Reading a nanobody interface on a CBS-domain protein, edit by edit

The target is a cyclic nucleotide-binding/CBS domain-containing protein from Anaeromyxobacter; the sequence used here may be only one domain of it. CBS domains are small folds that often sense adenosine-containing ligands.

Target sequence: MKVKVQELMTRAVWTCRADDPMSVAARVMWEHDIGAVPVLGADEKIVGIVTDRDLCMSAYFTGEPLAAIPVEHAMSKVVFTIEPAHTVGEAEQLMRSKRVRRLPVVDAGKLVGMITLGDLARAAHTHKAVAASDVNAAFAAVVEPRRAPEAAAA

The site is mixed. A loop from Arg11 to Arg17 offers apolar Ala12, Val13 and Trp14 between two positive charges. Asp19, Asp20 and Pro21 follow, then a helix presenting Val24, Arg27 and Val28. Leu40, Glu44, Leu111 and Val112 lie on strands. The binder is a nanobody that meets this surface through its CDR2 and CDR3 loops, with residues numbered sequentially along the chain.

Starting nanobody: QVQLVESGGGLVQAGDSLRLACAASGITISDFVMGWFRQAPGKEREYIARIYDIDNVKYYADSVKGRYTISRDNAKNTAYLQMNSLKPEDTANYYCAARRVYYIITAGEPNTYWGQGTQVTVSS

Predicted complex (target, then binder):
């Protein structure tokens, strides 16, 4: 029995635009208790992810208020995504191999949800097809100390 | 049903001023990023001004900065674009847009609502 991403994903996804000020991203993060916000382009396709660390470091490096810095200046343009019909096992594998704790769920080029390592951890209590050991392996990979440059973790 | 109705366009002389209005129904504009776009014949649509839902943050394209002022009247549910020192190159169809600050994926609701446009023509 294979649990699909669409069964566990969060469908209420909070996003911002690449040309929004970073203060919009910060507000989304604060109001919805999230540390990463998918960034959409003009066609509503995902073009990046911005994190609270990106905002913090942008303010530090520039000395500018977040309201003066566009999101696109610091967002990660390397975005790993998954499809709603993929299995949770495939999502776990991707989180582990790419060392990301969040995957935007994309269907036909459009953002349709978000699945997180936290979602997988919670599901391990309720679905026999979601093994706690697999979730632990993904968590261990994500929290490993930083190494040679790779795509930024979300 | 959401509607954005632009008004205030027309034919004017270079150096003149116009004020565009965008009356909204079906939404409360204080919850949106209200914006103005323009499209000249044969050109791509240009995002020229926007006003954010909080902090009264405003953005202007370089092409209009210093000449245009965006504002809103939440009680009238209407956004405005004051256009001063108009030039022939400002000739375009002007569109009001209401964009959600955050995109929430829900069935059947667009991220951006558009008006039908109002023509501004600036003769030399």
């Amino acid at each position: 029995m294979k649990v699909k991403v669409q069964e566990l994903m969060t469908r209420a996804v909070w996003t911002c635009r690449a040309d929004d000020p970073m203060s919009v991203a910060a507000r989304v993060m604060w109001e919805h208790d999230i540390g990463a916000v998918p960034v959409l382009g003009a066609d509503e396709k995902i073009v990046g992810i911005v994190t609270d660390r990106d905002l913090c470091m942008s303010a530090y490096f520039t000395g500018e208020p977040l309201a003066a810095i566009p999101v696109e200046h610091a967002m990660s343009k390397v975005v790993f995504t998954i499809e709603p019909a993929h299995t949770v096992g495939e999502a776990e594998q991707l989180m582990r191999s790419k060392r990301v704790r969040r995957l935007p769920v994309v269907d036909a080029g459009k953002l349709v949800g978000m699945i997180t390592l936290g979602d997988l951890a919670r599901a391990a209590h309720t679905h026999k097809a979601v093994a706690a050991s697999d979730v632990n392996a993904a968590f261990a990979a994500v929290v490993e100390p930083r190494r040679a440059p790779e795509a930024a973790a979300a | 049903q959401v509607q954005l109705v632009e008004s205030g366009g027309g034919l004017v002389q270079a150096g003149d001023s116009l004020r565009l209005a965008c009356a909204a129904s079906g939404i409360t504009i204080s919850d949106f990023v209200m914006g103005w776009f323009r499209q000249a014949p044969g050109k791509e649509r240009e995002y020229i001004a926007r006003i954010y839902d909080i902090d009264n943050v405003k953005y202007y394209a370089d092409s209009v900065k210093g000449r245009y002022t965006i504002s809103r009247d939440n009680a009238k549910n209407t956004a405005y674009l004051q256009m001063n020192s108009l030039k022939p190159e400002d000739t375009a169809n002007y569109y009001c847009a209401a964009r959600r600050v955050y995109y929430i994926i829900t069935a059947g609701e667009p991220n951006t609502y558009w008006g039908q446009g109002t023509q501004v023509t600036v003769s030399s």

Structures and outcomes alike are computed, taken from how a model scores the interface; nothing has been measured. Each round edits the current lead, and an edited design that ranks higher replaces it.

1. What happens with Y52W + Y102D, one edit in CDR2 and one in CDR3? Prediction: the pair ranks far lower, and the starting design remains the lead. Tyr52 hydrogen-bonds to target Asp20 and packs on Asp20, Pro21 and Val24. Tyr102 packs on Trp14, Arg27 and Val28 and hydrogen-bonds to Arg27 and Glu31. With both changed, the model finds no binding position it trusts. Small, charged Asp102 is probably a poor partner for Trp14, but the round cannot separate the two edits.

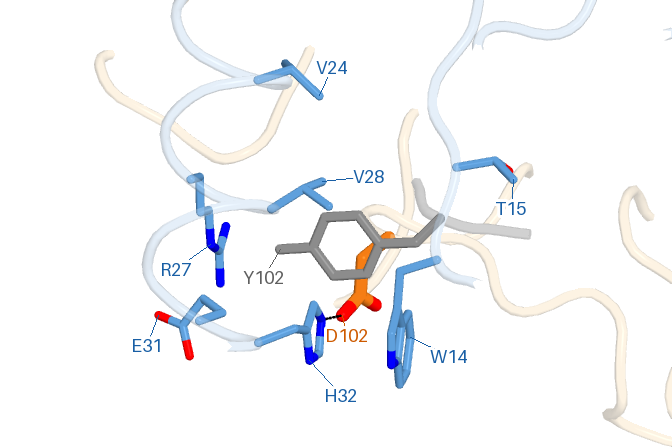
Close-up of Y102D, with the old side chain in gray, the new one in orange and target residues including Trp14, Arg27 and Glu31 in blue. Dashes in these pictures mark polar contacts in a single prediction; the discussion ignores those that don't recur across predictions.

2. How does the lead respond to R50Q + I104E, in CDR2 and CDR3? Prediction: a large loss in affinity is expected, so the lead stands. Arg50 forms a salt bridge with target Asp19 and hydrogen-bonds to its backbone, while Ile104 packs on Ala12 and Trp14. Neither contact survives in a reliable pose. Gln is neutral and cannot replace the salt bridge, which may matter here, though Glu104 could also be to blame.

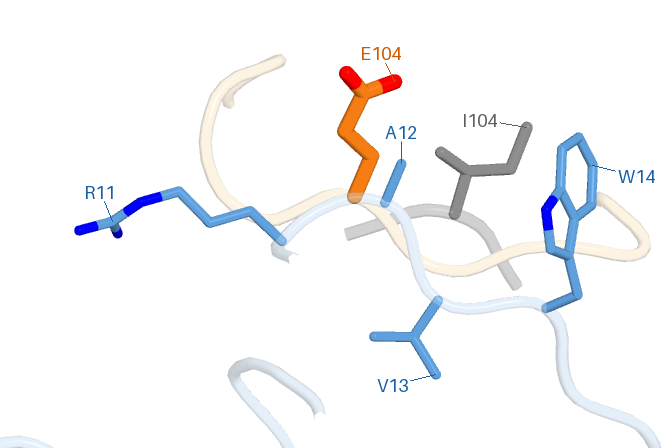
Close-up of I104E beside target residues Arg11, Ala12, Val13 and Trp14.

3. Can two arginines become neutral, as R50N + R99Q? Prediction: the double edit strongly underperforms in silico, and the lead is unchanged. Arg50 pairs with Asp19; Arg99, in CDR3, pairs with Asp20 while also packing on Arg17, a like charge. The modelled placement becomes unreliable once both are replaced. Losing two positive charges beside two target aspartates is a likely reason, with the shares unknown.

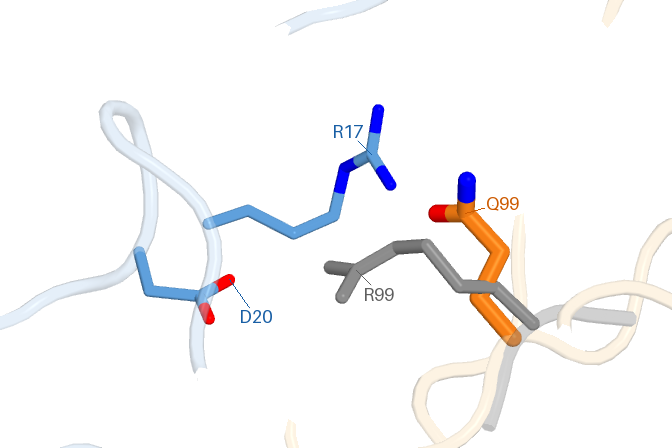
Close-up of R99Q beside target residues Arg17 and Asp20.

4. What does R99N do by itself? Prediction: the effect is strongly negative, and the lead stays put. Here the position is isolated. Arg99 had its salt bridge to Asp20 and its contact with Arg17; with Asn there, the model commits to no pose. Asn carries no charge to pair with Asp20, and that loss seems to outweigh any relief from removing a positive charge near Arg17.

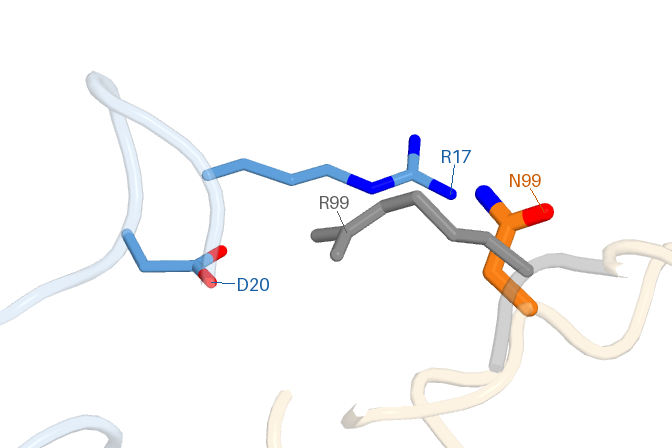
Close-up of R99N beside target residues Arg17 and Asp20.

5. What about I54W + I105E, changing the CDR2 residue over Arg27 and a CDR3 residue facing the strands? Prediction: the design ranks far lower and is not carried forward. Ile54 packs on target Arg27, and Ile105 on Val13, Leu111 and Val112. Neither new side chain is placed with confidence. A charged Glu among those apolar residues is a plausible cause, but Trp54 changed too.

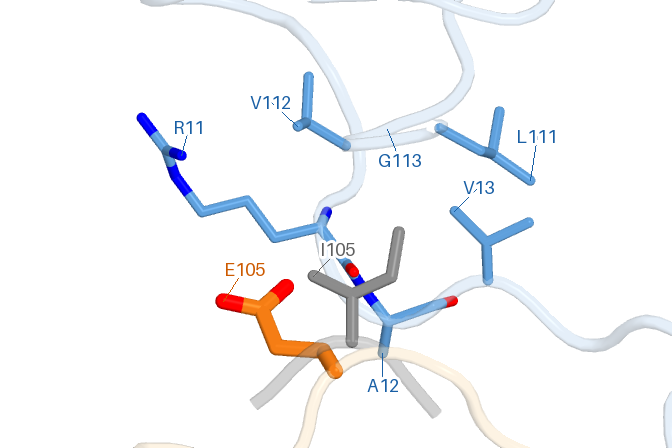
Close-up of I105E beside target residues including Val13, Leu111 and Val112.

6. How do three CDR3 edits, V101M + Y102L + T112D, fare together? Prediction: the trio outperforms the lead and replaces it. Met101 keeps only slight contact with Thr15. Leu102 still packs on Trp14 but gives up Tyr's contacts with Arg27, Val28 and Glu31, and Asp53 loses its salt bridge with Arg27. In return, Asp112 forms a salt bridge with Arg17, where Thr112 had no steady contact, and Tyr103 packs on Thr15. The new charge pair may help, though no single edit can claim the gain.

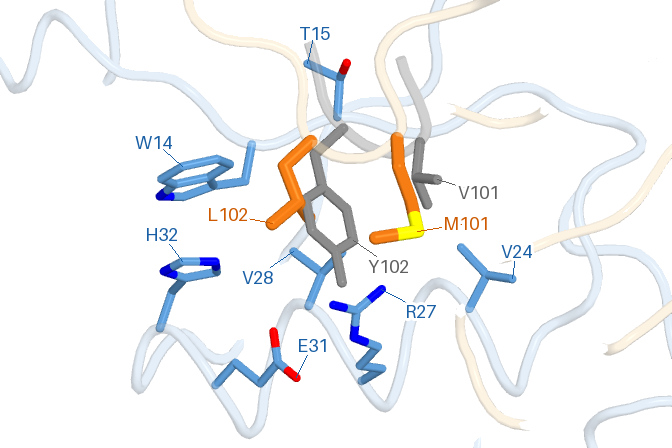
Close-up of Y102L and V101M beside target residues including Trp14, Thr15 and Arg27.

7. Can the new lead take Y52R + Y103S? Prediction: affinity is expected to fall sharply, and the lead holds. Tyr52 still bonds to Asp20 and packs on Pro21 and Val24; Tyr103, in CDR3, packs on Thr15 and Leu40. Neither set of contacts can be read confidently afterwards. Ser is too small to replace Tyr103's aromatic surface, which may contribute, but Arg52 is an equally open suspect.

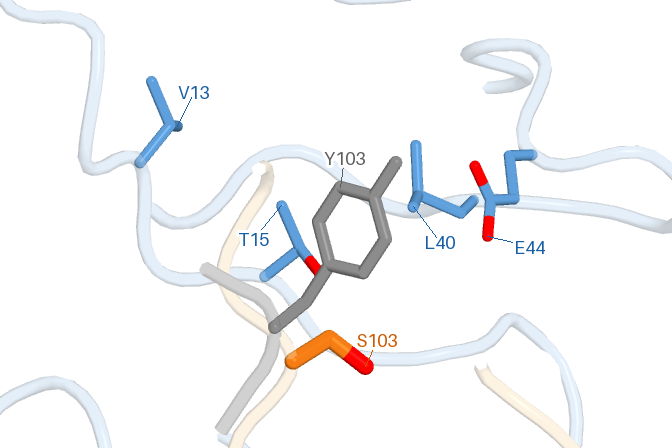
Close-up of Y103S beside target residues Val13, Thr15, Leu40 and Glu44.

8. What follows from I54K + I105A, one longer side chain and one shorter? Prediction: a gain, and this design becomes the current lead. Lys54 still packs on Arg27 despite the like charge. Ala105 keeps its contact with Val112 but drops the one with Leu111. Asp53 regains its salt bridge with Arg27, while Tyr103 no longer packs on Thr15. The restored charge pair may help, but the contacts do not show which edit matters.

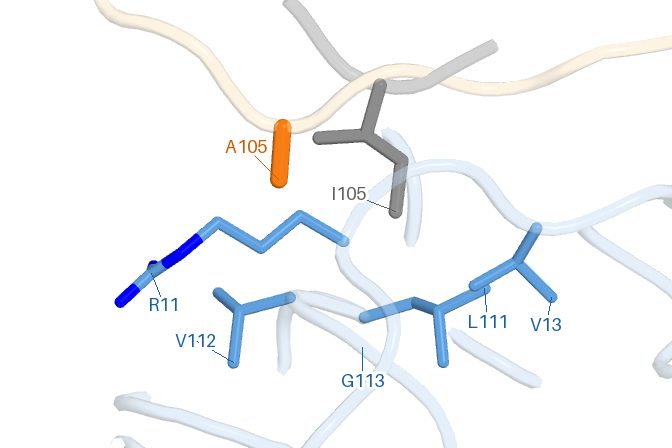
Close-up of I105A beside target residues including Val13, Leu111 and Val112.

9. Does K54I + Y103R suit the lead? Prediction: it ranks lower, and the lead is kept. Ile54 packs on Arg27 just as Lys54 did. Arg103 keeps a backbone-to-backbone hydrogen bond with Val13 and gains a salt bridge with Glu44, and Asn111 now hydrogen-bonds to Glu44. Missing are Tyr103's packing on Leu40, Glu44 and Leu111 and its hydrogen bond to the backbone of Leu111. The new charge pair perhaps does not repay that lost aromatic contact, though Ile54 changed alongside it.

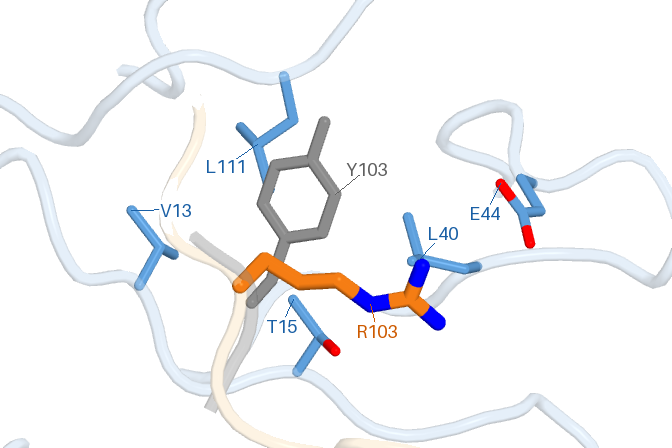
Close-up of Y103R beside target residues including Leu40, Glu44 and Leu111.

10. What if Y52G + D53T + D112Y changes two CDR2 residues and one in CDR3? Prediction: a severe loss, leaving the lead in place. The lead has Tyr52 on Asp20, Pro21 and Val24, Asp53 paired with Arg27, and Asp112 paired with Arg17. No dependable pose remains to show what replaces them. Two acidic side chains facing target arginines disappear, as does a large aromatic, so several causes are possible.

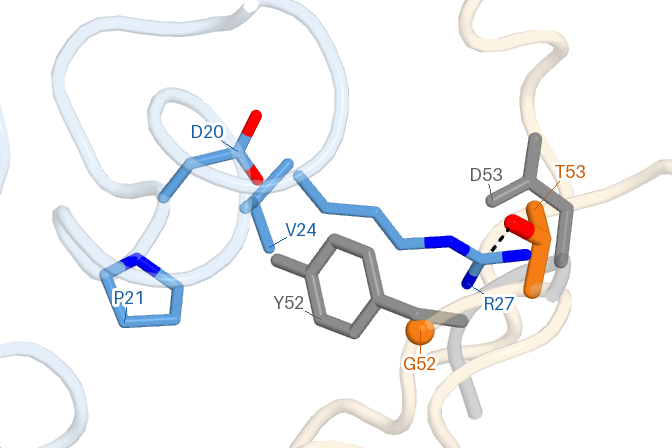
Close-up of Y52G and D53T beside target residues Asp20, Pro21, Val24 and Arg27.

11. Does an aromatic at position 52 change the picture, as Y52F + D53T + D112Y? Prediction: the set still falls far below the lead, which continues. Phe52 packs on Asp20, Pro21 and Val24 as Tyr did, but has no hydroxyl and loses the hydrogen bond to Asp20. Thr53 makes no steady contact, and Tyr112 only grazes Arg17. Arg50 gains a salt bridge with Asp20, yet Lys54 leaves Arg27 and Tyr103 leaves Leu40 and Glu44. Packing at position 52 is evidently not enough here; the two lost acidic partners for arginine may weigh heavily.

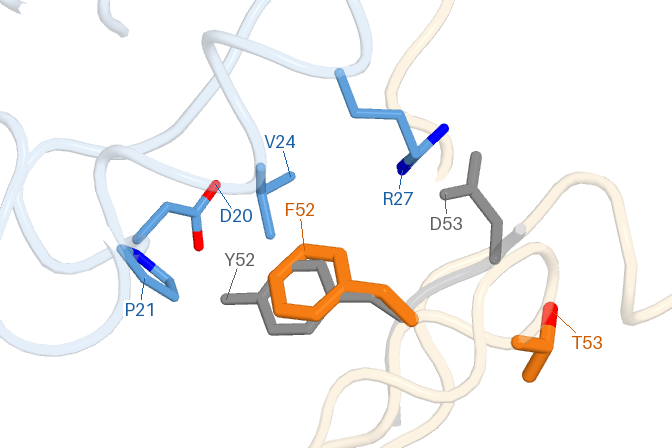
Close-up of Y52F and D53T beside target residues Asp20, Pro21, Val24 and Arg27.

12. How does Y52Q + R99N + L102P behave? Prediction: the combination ranks far below the lead, which is retained. Tyr52 and Arg99 both engage Asp20, and Leu102 packs on Ala12, Val13 and Trp14. The model cannot settle the edited interface. R99N alone was already very costly in an earlier lead, so the missing charge may again contribute; the other two edits remain unresolved.

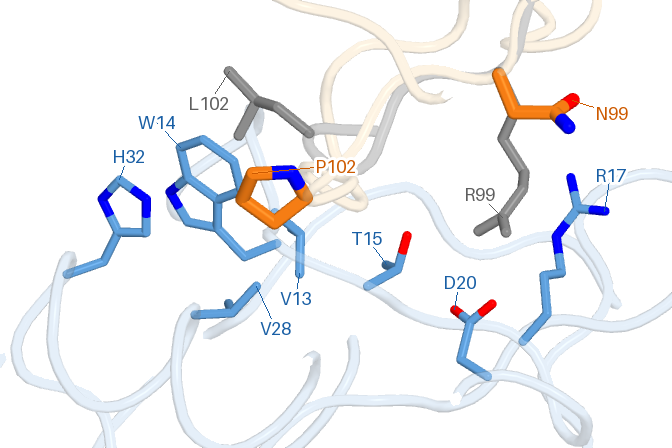
Close-up of L102P and R99N, laid onto the earlier design's pose, beside target residues including Trp14, Arg17 and Asp20.

13. What does L102E do alone, in the middle of the CDR3 contact? Prediction: affinity is expected to drop, and the lead is not replaced. Glu102 still packs on Ala12 and Trp14 but loses Val13. The contact list changes little, so charge is the likelier issue: an acidic group probably suits this apolar patch less well than Leu.

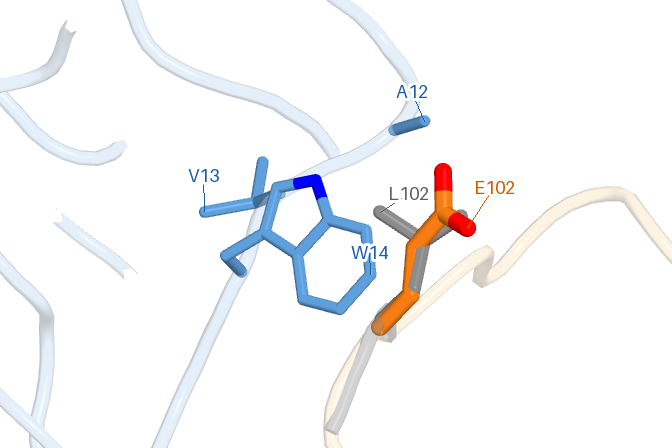
Close-up of L102E beside target residues Ala12, Val13 and Trp14.

14. Can K54I + L102Y + A105P work together? Prediction: strongly negative, so the lead remains. Lys54 packs on Arg27, Leu102 on Ala12, Val13 and Trp14, and Ala105 on Val112; none of these can be traced reliably afterwards. Ile54 and Tyr102 both sat in the starting design, which puts some suspicion on Pro105, but nothing here isolates it.

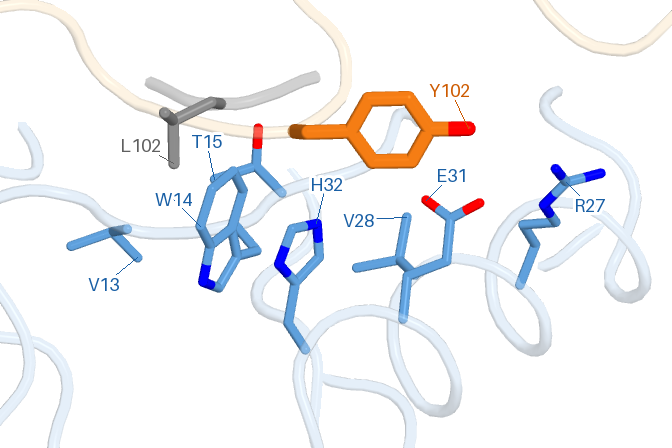
Close-up of L102Y beside target residues including Trp14, Arg27 and Glu31.

15. What comes of D53N + N111I, in CDR2 and late CDR3? Prediction: the pair ranks higher and becomes the current lead. Asn53 exchanges the salt bridge with Arg27 for a hydrogen bond. Ile111 packs on Glu44, which Asn111 only skimmed. Tyr103, however, loses its packing on Leu40 and its hydrogen bond to the backbone of Leu111. The contacts do not clearly account for the gain.

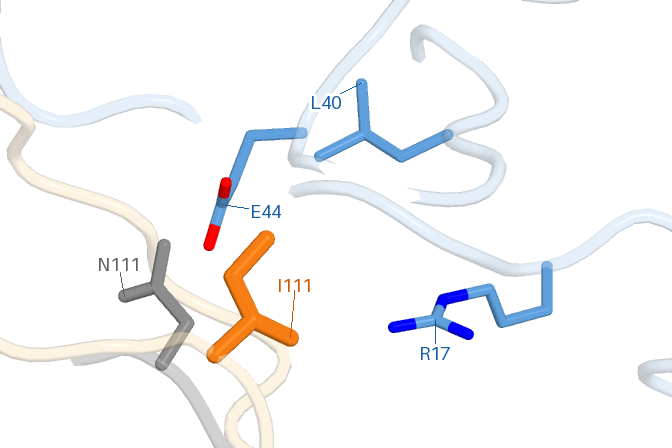
Close-up of N111I beside target residues Arg17, Leu40 and Glu44.

16. How does I104E, seen earlier alongside R50Q, do alone in this lead? Prediction: it outperforms the lead and takes its place. Ile104 packed on Ala12; Glu104 packs on both Ala12 and Arg11. An acidic side chain near a positive one is a reasonable explanation, though no salt bridge is modelled. The result also hints that R50Q was the costly half of the earlier pair, allowing for the different background.

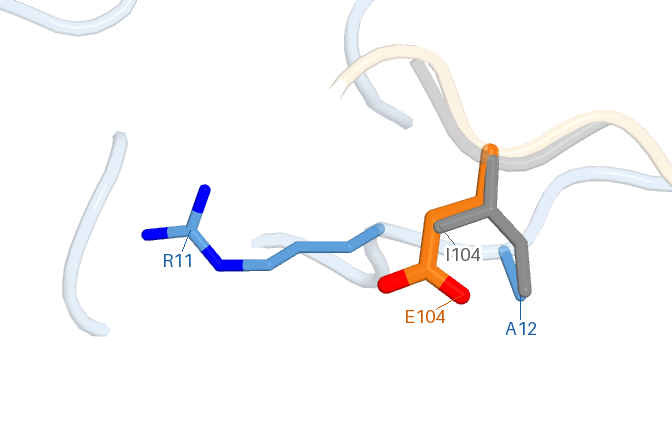
Close-up of I104E beside target residues Arg11 and Ala12.

17. Is Asp112 replaceable, as D112S? Prediction: a loss, and the lead stands. Ser112 makes no steady contact, so the salt bridge with Arg17 is gone, and Tyr103 also stops packing on Glu44 and Leu111. Ser has no charge to offer Arg17, which probably explains at least part of the drop.

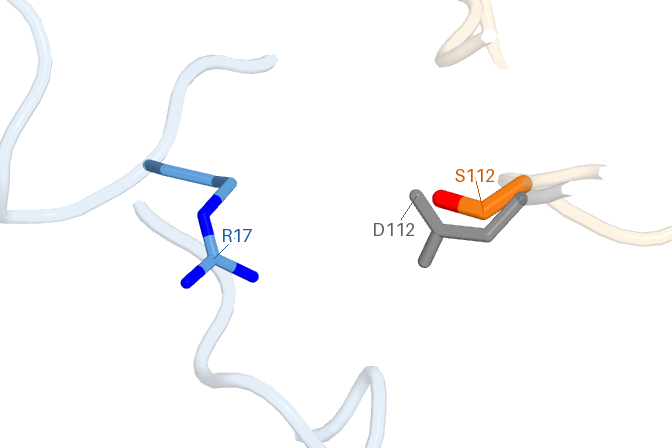
Close-up of D112S beside target residue Arg17.

The overall best is therefore the round 16 design, predicted to rank far above the start. It carries D53N, I54K, V101M, Y102L, I104E, I105A, N111I and T112D.

Best design: QVQLVESGGGLVQAGDSLRLACAASGITISDFVMGWFRQAPGKEREYIARIYNKDNVKYYADSVKGRYTISRDNAKNTAYLQMNSLKPEDTANYYCAARRMLYEATAGEPIDYWGQGTQVTVSS

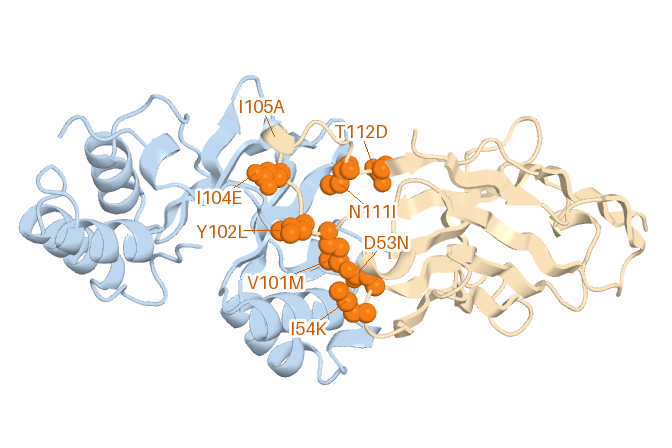
The whole final complex, with the target in pale blue, the binder in pale orange and the side chains that differ from the start as orange spheres.

What does this target want from a binder? The predictions favor matching its charges first. Arg99 facing Asp20 has the clearest support, since a neutral residue there is very costly even alone. Arg50 facing Asp19 looks similar, but was only ever changed in company. Opposite the target's arginines, acidic side chains fit: Asp112 for Arg17, backed by its own single edit, and Glu104 near Arg11. In the final model Asp55 pairs with Arg27, while position 53 accepts Asn in a winning pair and Thr appears only in losing sets.

Between those charges, the surface favors apolar contact. Leu102 suits Ala12, Val13 and Trp14, and Glu there is predicted to be worse. Ala105 is enough against Val112; Glu and Pro appeared there only in designs that fell sharply. Tyr52 and Tyr103 are best kept, since every set replacing either one ranked lower, though neither was tested alone. Lys54, Met101 and Ile111 arrived in winning combinations, so their individual value is still open.

The main things to avoid, then, are neutralizing Arg99 or Asp112 and placing an acid at position 102. Position 104 adds a caution: an edit that fails in one combination can still be favored in another setting.